Biochemist: The target is an SRPBCC family protein from bacteria, and the binder is a nanobody. The site pairs greasy helices, rich in phenylalanine, leucine and methionine, with strands and loops that carry charges of both signs. A binder has to cover the oily surface without stranding a charge or a polar group against it. Both chains are numbered sequentially from their first residue.

Target sequence: MSIHFEHSILVPQSPDDVFATLDDFSATPKWLERCTGIEKLEPGPNSEGQALRYSYLEHGRAGVMEGRISVREPGRRLSMIYVDKMMQVTVDFRMALHNDGTELTHAVTIEPKTFFARLFSPMLRRQLPKQTVGAMEKLRGYLASISMKA

Starting nanobody, the first baseline: QVQLVESGGGLVQAGGSLRLSCAASGRTSSLYVMGWFRQAPGKERESVAAINLRTGETHYADSVKGRFTISRDNSKNTVYLQMNSLKPEDTAVYYCAAYPSGSIGGLEDSAYWGQGTQVTVSS

Backbone model:
Amino acid sequence: MSIHFEHSILVPQSPDDVFATLDDFSATPKWLERCTGIEKLEPGPNSEGQALRYSYLEHGRAGVMEGRISVREPGRRLSMIYVDKMMQVTVDFRMALHNDGTELTHAVTIEPKTFFARLFSPMLRRQLPKQTVGAMEKLRGYLASISMKA
Amino acid sequence: QVQLVESGGGLVQAGGSLRLSCAASGRTSSLYVMGWFRQAPGKERESVAAINLRTGETHYADSVKGRFTISRDNSKNTVYLQMNSLKPEDTAVYYCAAYPSGSIGGLEDSAYWGQGTQVTVSS
Repeated sequence: MSIHFEHSILVPQSPDDVFATLDDFSATPKWLERCTGIEKLEPGPNSEGQALRYSYLEHGRAGVMEGRISVREPGRRLSMIYVDKMMQVTVDFRMALHNDGTELTHAVTIEPKTFFARLFSPMLRRQLPKQTVGAMEKLRGYLASISMKA
Repeated sequence: QVQLVESGGGLVQAGGSLRLSCAASGRTSSLYVMGWFRQAPGKERESVAAINLRTGETHYADSVKGRFTISRDNSKNTVYLQMNSLKPEDTAVYYCAAYPSGSIGGLEDSAYWGQGTQVTVSS
């Protein structure tokens, strides 16, 4: 009963530069429209298992999801799992060298945890592709903006 | 702002039937899913049945499947729970819940709840 969508873009930044941007959780609100913050709940360098709190604002309503880094392979892959009582959301980024830049693939998987949440599936199936593509275009713009300053 | 009012609870003998109603009022046009939860003394609240107000799709807890039926009357913003073949184990306070449409996150914090209605099934 999962809902899945993935989208790929080509960007001129290197895989290491794309990874560094995604791995900087303090920067995420600057390119991810609904995100108001990602807070690390434990001190230290980012690693698999790092506890996170994802804060968002959607249609004027604030909320949080608890999560963790599930996969961290510098320059290649960054994945997080976020959960609340209704859903688990897996956010995955994969980077591959493409010429001098990166083919960046973003995948999102939503797993309803309750039959109440399952009833939202038609809306989620309709919204997820739009949100995923939009987020990737915002990320492209953000990557370009920070590359021009460097 | 949405208010939910449950009715139809009461005392019934095992094997009997009851029909619960939940009437929604206020800004109901955004409601997407409605359903029923129940909580017996000393136990956690559990999901019973739910319905998508747009598509009519329903889901039931395994413990009530085949005995309970959720239905809706969109013209009255009301959902019903027909409870047949009641067992003493169905004794609980039944709560109506309503969820507005929304994005991927935030569903847990967006529910409206009724005050609850007592259902007691005697053996």

Structural biologist: Nothing here has been measured in a lab. The structures are modelled, and each effect is called from how a structure prediction model scores the interface.

Biochemist: Take valine 33 to leucine in CDR1 with serine 103 to tryptophan in CDR3. If that variant were built, would it beat the baseline?

Structural biologist: Probably not; it is predicted to fall short. In the baseline, Val33 sits against the target's Phe116, Leu119 and Phe120, while Ser103 hydrogen-bonds to its Glu58. The model isn't sure where either new side chain goes. Tryptophan cannot replace serine's hydroxyl and is far bulkier, which may hurt, but the pair can't be separated. The baseline stays.

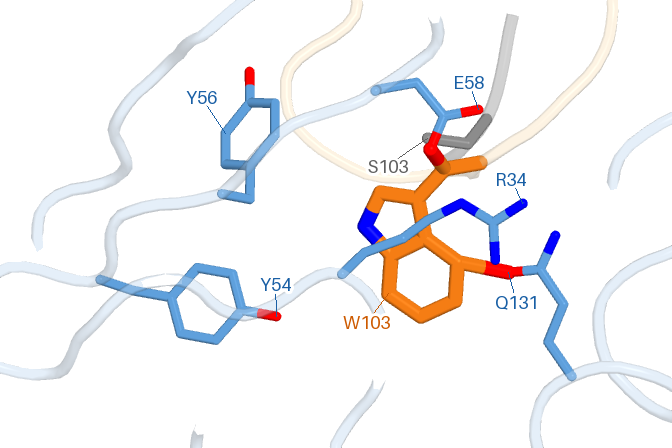
Serine 103 to tryptophan, with the old side chain gray, the new one orange and target residues, including Glu58 and Tyr56, blue. Dashes in these pictures mark polar contacts in a single prediction; a bond that most other predictions lack is treated as absent in the text.

Biochemist: Next, alanine 50 to leucine in CDR2 and isoleucine 104 to threonine in CDR3. Hypothetically, does this make the binder better or worse?

Structural biologist: Worse, by the prediction. Ala50 touches the target's Phe115 and Phe116, and Ile104 rests on Ile110, Leu124 and Gln131. Neither replacement is placed reliably. Threonine is smaller and more polar than isoleucine, a likely handicap beside Ile110 and Leu124, though leucine 50 may share the blame. The baseline is unchanged.

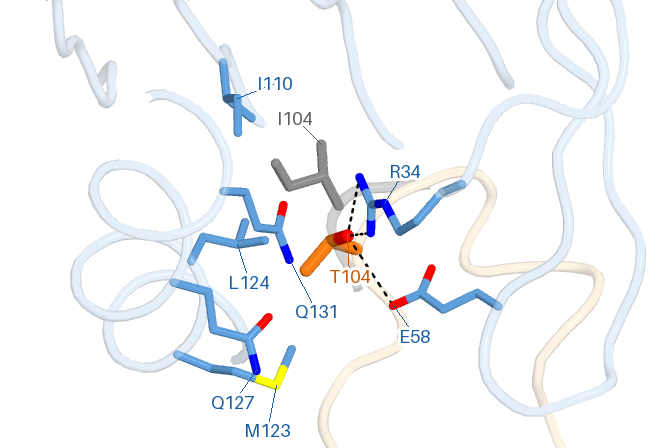
Isoleucine 104 to threonine, near the target's Ile110, Leu124 and Gln131.

Biochemist: Does combining alanine 50 to tyrosine with glycine 106 to isoleucine, in CDR3, improve binding?

Structural biologist: No, it is predicted to make binding much worse. Besides Ala50's contacts with the two phenylalanines, the baseline has a hydrogen bond from the backbone of Gly106 to the target's Tyr56. The new contacts can't be read with confidence. Both mutations add a lot of bulk, so crowding is a fair guess, but not a demonstrated cause. The baseline remains.

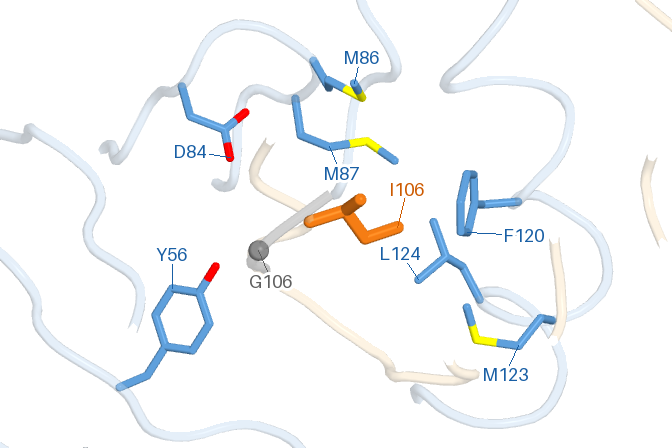
Glycine 106 to isoleucine, near the target's Tyr56, Met86 and Met87.

Biochemist: Suppose someone builds valine 33 to threonine with glutamate 108 to glutamine, the latter in CDR3. Does it overtake the baseline?

Structural biologist: Probably not; the expected binding is weaker. Val33 covers Phe116, Leu119 and Phe120. Glu108 touches the target's Asp84 and Lys85 and hydrogen-bonds to the backbone of Lys85, but its charge also lies close to Asp84's like charge. The new poses are uncertain. Threonine brings a polar group to an oily patch, a possible cost; the glutamine's share is unknown. This variant is dropped.

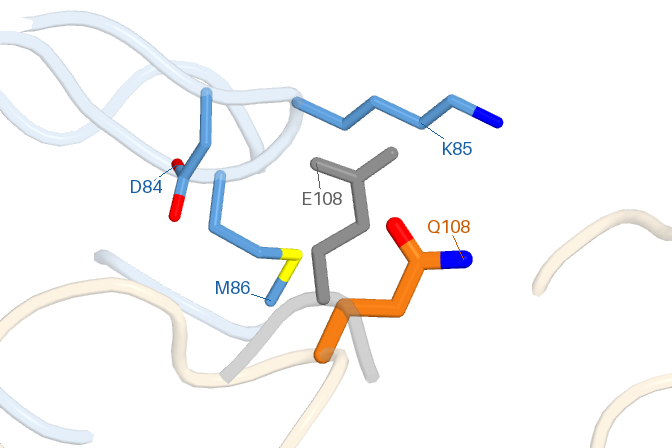
Glutamate 108 to glutamine, beside the target's Asp84, Lys85 and Met86.

Biochemist: Now a single mutation in CDR1, tyrosine 32 to threonine. Better or worse?

Structural biologist: Worse, according to the model. Tyr32 lies on the target's Phe120 and Met123, and its side chain hydrogen-bonds to the backbone of Met123. Threonine's position is not predicted confidently, so the contacts don't show what goes wrong. Tyrosine 32 stays in the baseline.

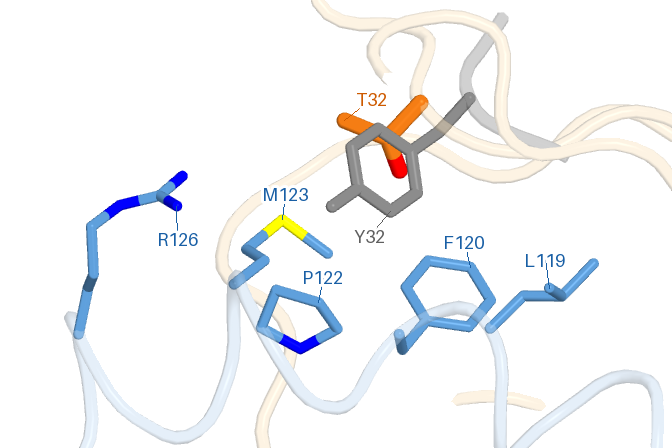
Tyrosine 32 to threonine, near the target's Phe120 and Met123.

Biochemist: Does valine 33 to methionine plus glycine 105 to phenylalanine, in CDR3, improve binding?

Structural biologist: No, it's predicted to be roughly neutral. Met33 keeps Leu119 and Phe120 but loses Phe116. Gly105 has only slight contact with Tyr56 and Met65, whereas Phe105 lies against the target's Tyr54, Met65 and Val89. Elsewhere, Pro100 reaches the target's His59 and Gly102's backbone bonds to Gln131, but Ala50, Asn52 and Glu57 lose contacts with Phe115 or Leu119. The gains and losses may offset each other. The baseline holds.

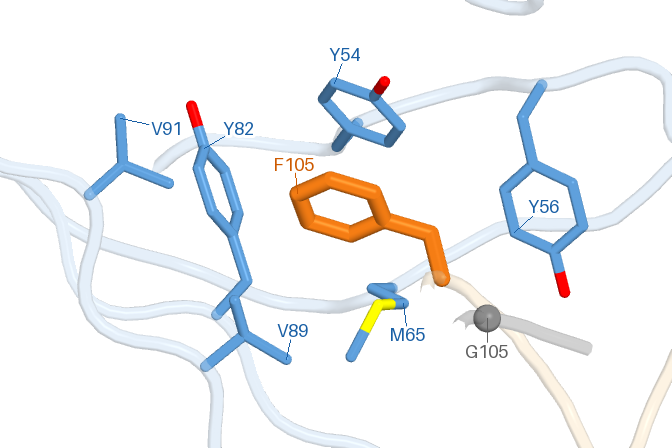
Glycine 105 to phenylalanine, among the target's Tyr54, Met65 and Val89.

Biochemist: Isoleucine 104 to glutamate, alone. Would this variant bind better than the baseline?

Structural biologist: Most likely not; it is predicted to be worse. Isoleucine 104 has Ile110, Leu124 and Gln131 around it, and the glutamate has no dependable pose. A negative charge is probably unwelcome next to such greasy neighbours. Isoleucine is kept.

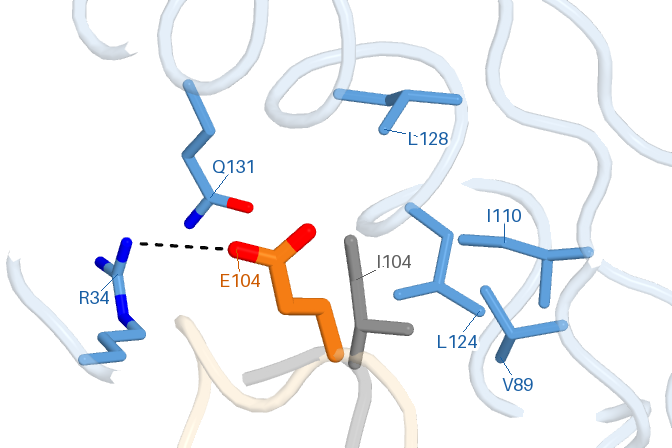
Isoleucine 104 to glutamate, near the target's Ile110, Leu124 and Gln131.

Biochemist: Glycine 35 to tyrosine in CDR1 and isoleucine 51 to tryptophan in CDR2: a help or a harm?

Structural biologist: A harm, and a large one in the prediction. Gly35 only grazes the target's Phe116, and Ile51 only grazes Leu119. The larger replacements have no trustworthy placement. Two big aromatics where contact was slight may simply not fit, though either could be responsible. The baseline stands.

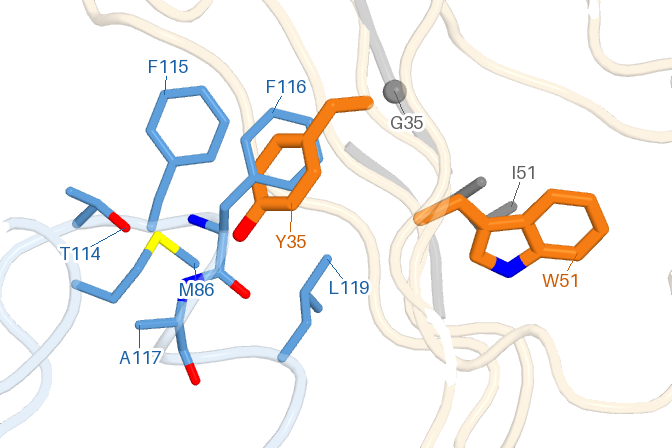
Glycine 35 to tyrosine and isoleucine 51 to tryptophan, laid onto the earlier design's pose near the target's Phe116 and Leu119.

Biochemist: Does tyrosine 99 to phenylalanine, in CDR3, with glycine 105 to phenylalanine improve binding?

Structural biologist: Yes, it is predicted to. Phe99 keeps Phe116 and Phe120 but gives up Met86. Phe105 gains contact with Tyr54, Tyr56, Met65 and Val89, while Glu108 loses its hydrogen bond to Lys85's backbone and its closeness to Asp84. The added aromatic surface at 105 plausibly helps, though the two mutations share the credit. This variant becomes the baseline.

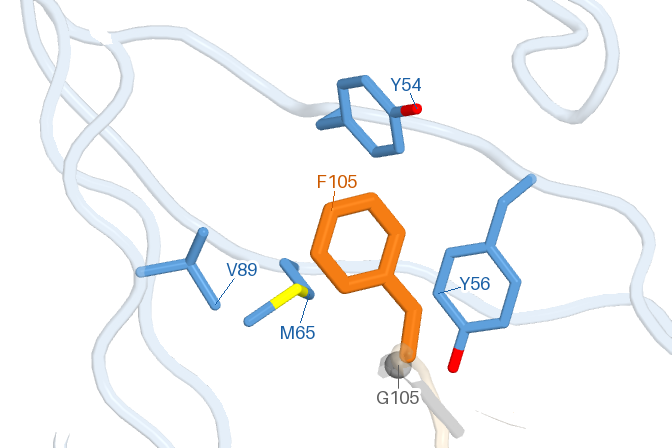
Glycine 105 to phenylalanine, among the target's Tyr54, Tyr56, Met65 and Val89.

Biochemist: On that new baseline, aspartate 109 to asparagine in CDR3. If built, does it pull ahead?

Structural biologist: Most likely, yes; stronger binding is predicted. Asp109 hydrogen-bonds to the target's Tyr56 through its side chain and to Arg61 through its backbone. Asn109 keeps the Arg61 bond, and its side chain now bonds to the backbone of Ala62 instead. The binder's His59 also gains Phe116. A neutral amide seems to suit this polar edge. Asparagine 109 is carried forward.

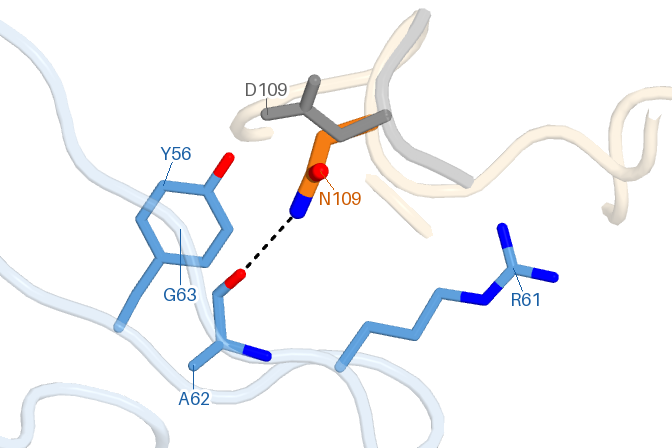
Aspartate 109 to asparagine, near the target's Tyr56, Arg61 and Ala62.

Biochemist: Glutamate 108 to aspartate: better, worse or neither?

Structural biologist: Neither, as far as the model can tell. Both side chains touch the target's Met86. They carry the same charge and differ little in size, which fits an even result. Glutamate remains.

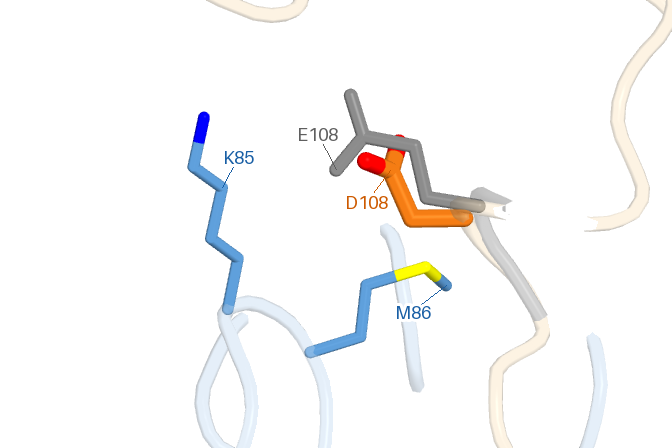
Glutamate 108 to aspartate, beside the target's Lys85 and Met86.

Biochemist: Does threonine 58 to glutamine, in CDR2, with asparagine 109 to glycine improve binding?

Structural biologist: No, binding is predicted to get worse. Residue 58 makes only marginal contact with Leu119 either way. Gly109 loses the hydrogen bonds to Arg61 and Ala62, although Glu108 regains one to Lys85's backbone. Glycine has no side chain to bond with Ala62, a likely loss, but glutamine 58 isn't cleared. Asparagine 109 stays.

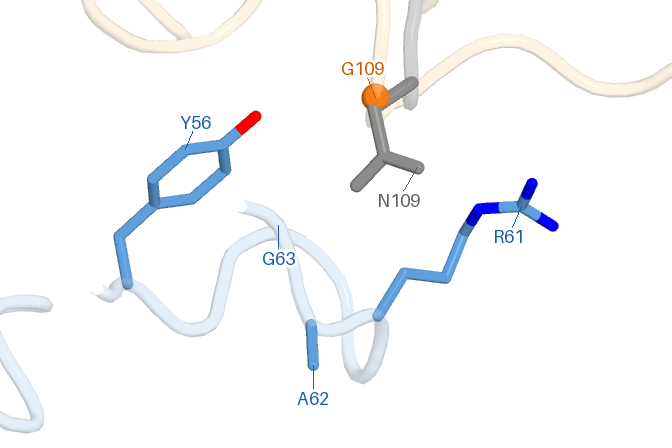
Asparagine 109 to glycine, near the target's Tyr56, Arg61 and Ala62.

Biochemist: Tyrosine 32 to threonine again, now with phenylalanine 99 back to tyrosine. Does this variant beat the baseline?

Structural biologist: Most likely, yes, by the prediction. Thr32 still touches Phe120 and Met123 but lacks tyrosine's hydrogen bond; Tyr99 keeps Phe116 and Phe120. Arg54 gains the target's Arg126, Phe105 gains Tyr82, and Glu108 bonds to Lys85's backbone, while Asn109 loses its bond to Arg61. Threonine 32 alone looked worse on the starting design, so its effect may depend on its surroundings. The contacts don't settle why. Both mutations join the baseline.

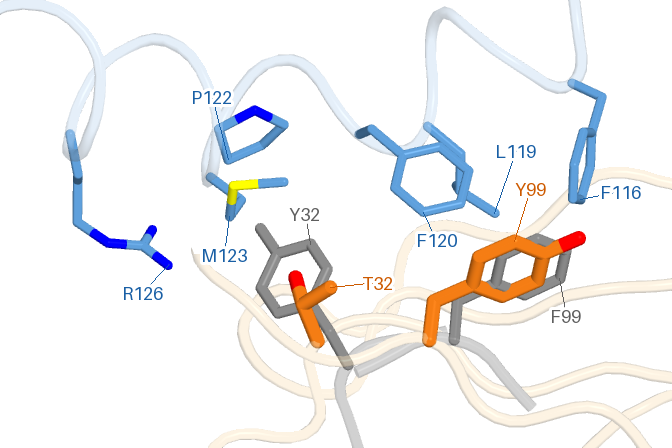
Tyrosine 32 to threonine and phenylalanine 99 to tyrosine, near the target's Phe116, Phe120 and Met123.

Biochemist: And glutamate 108 to threonine: does it strengthen or weaken the binder?

Structural biologist: Neither; the predicted binding is about the same. Thr108 hydrogen-bonds to Asp84 and keeps Met86, but loses the bond to Lys85's backbone. It also removes the like charge near Asp84, so gain and loss may cancel. The baseline keeps glutamate.

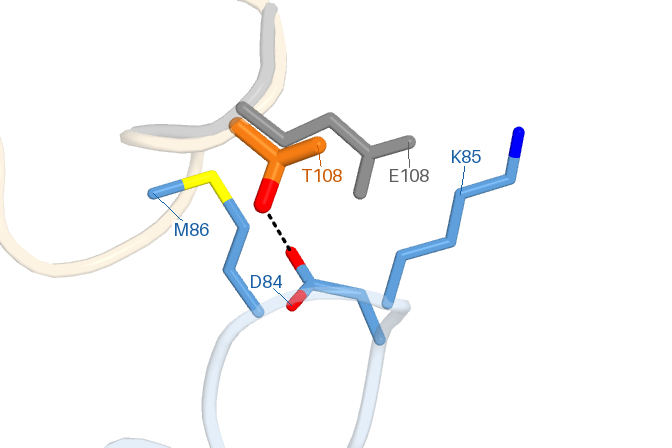
Glutamate 108 to threonine, beside the target's Asp84, Lys85 and Met86.

Biochemist: Does alanine 111 to leucine with tyrosine 112 to phenylalanine, both in CDR3, improve binding?

Structural biologist: No, it is predicted to be far worse. Leu111 keeps its backbone bond to Arg61 and adds Phe116, and Phe112 still touches Arg61. Yet Thr32 loses Phe120, Arg54 loses Arg126 and the binder's His59 loses Phe116. Leucine's extra bulk may disturb the fit, but the local contacts alone don't explain so large a drop. Neither mutation is kept.

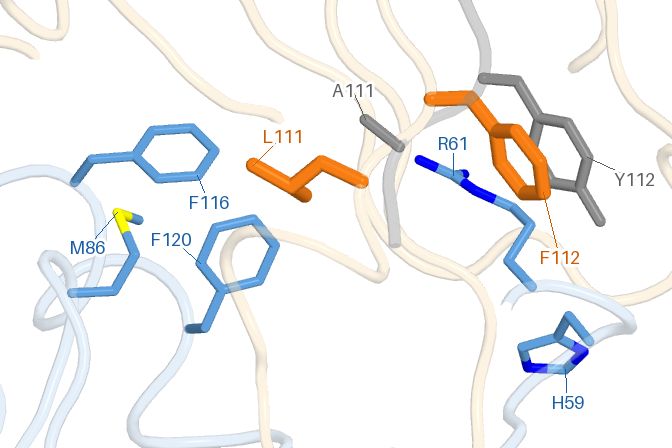
Alanine 111 to leucine and tyrosine 112 to phenylalanine, near the target's Arg61, Phe116 and Phe120.

Biochemist: If arginine 54 in CDR2 becomes phenylalanine and serine 103 becomes isoleucine, does the variant win?

Structural biologist: Probably not; the two are predicted to be even. Arg54 lies against the target's Arg126 despite the like charge, and Phe54 hardly meets it. Ile103 loses the hydrogen bond to Glu58 but touches Glu58 and the target's His59. Relief from the charge clash may offset the lost contacts. The baseline doesn't change.

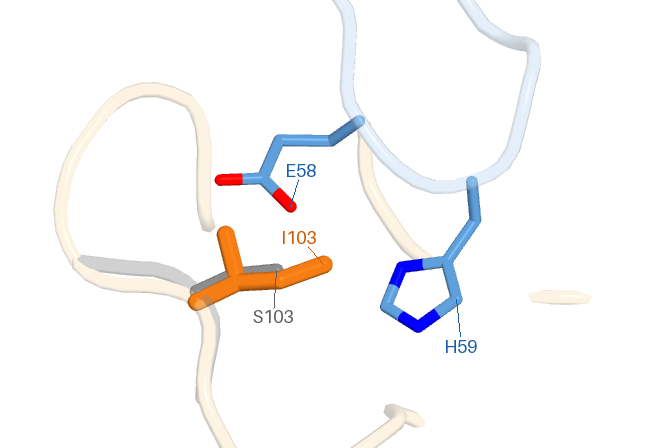
Serine 103 to isoleucine, near the target's Glu58 and His59.

Biochemist: Threonine 58 to tyrosine and glycine 106 to serine: which way does that push binding?

Structural biologist: Toward much weaker binding, in the prediction. Tyr58 still barely meets Leu119. Ser106 sits on Tyr56, but Ser103 loses its bond to Glu58 and Thr32 loses Phe120. Even a small side chain at 106 may crowd the loop, though tyrosine 58 could also be at fault. Glycine 106 stays.

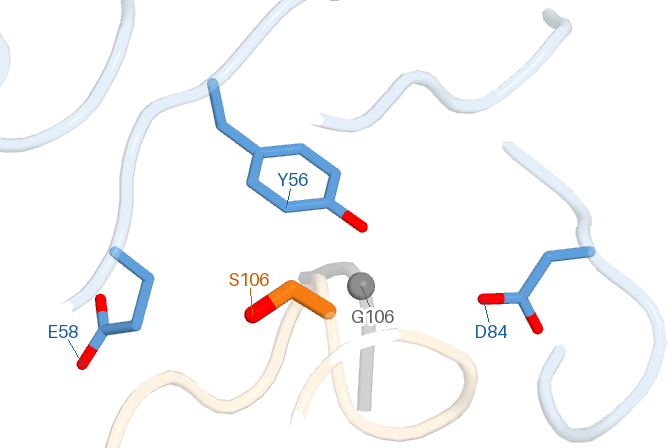
Glycine 106 to serine, near the target's Tyr56, Glu58 and Asp84.

Biochemist: Does serine 110 to leucine with alanine 111 to valine, again in CDR3, improve binding?

Structural biologist: No, the model expects it to be far worse. Leu110 keeps the backbone bond to Arg61 and touches Glu58 and Arg61, but Val111 loses its own backbone bond to Arg61. Thr32 and Arg54 also lose their helix contacts. A greasy leucine beside two charged residues is a poor match, which may contribute. The baseline survives.

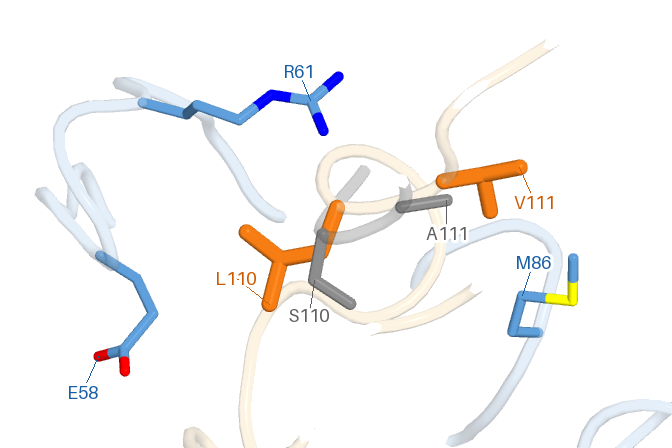
Serine 110 to leucine and alanine 111 to valine, near the target's Glu58, Arg61 and Met86.

Biochemist: Which design is best overall, then?

Structural biologist: The variant with threonine 32 and the restored tyrosine 99. It differs from the start at three positions, threonine 32, phenylalanine 105 and asparagine 109, and is predicted to bind far better.

Final nanobody: QVQLVESGGGLVQAGGSLRLSCAASGRTSSLTVMGWFRQAPGKERESVAAINLRTGETHYADSVKGRFTISRDNSKNTVYLQMNSLKPEDTAVYYCAAYPSGSIFGLENSAYWGQGTQVTVSS

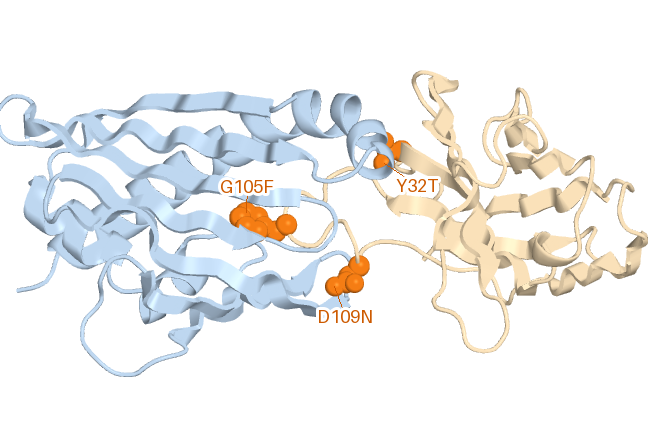
The whole final complex, with the target pale blue, the binder pale orange and the side chains that differ from the start shown as orange spheres.

Biochemist: So what does this target want from a binder?

Structural biologist: The predictions favor a greasy core with a polar rim. Position 104 wants a bulky aliphatic such as isoleucine, against Ile110 and Leu124; glutamate alone hurts there. Position 105 appears to want phenylalanine, among Tyr54, Met65, Tyr82 and Val89, though it was never tested alone. Position 99 works as tyrosine or phenylalanine against Phe116 and Phe120. Valine suits 33; methionine came out even in a pair, while leucine and threonine appeared only in losing pairs.

Biochemist: And the rim?

Structural biologist: Asparagine is favored at 109, by Arg61 and Ala62. Position 108 is forgiving: aspartate and threonine each come out even. Threonine at 32 is favored only in the later context, not on the starting design. What to avoid is bulk at 35, 50, 51, 106, 110 and 111, where every enlargement belongs to a losing pair. Since those mutations always came in pairs, that is a caution about each position, not a verdict.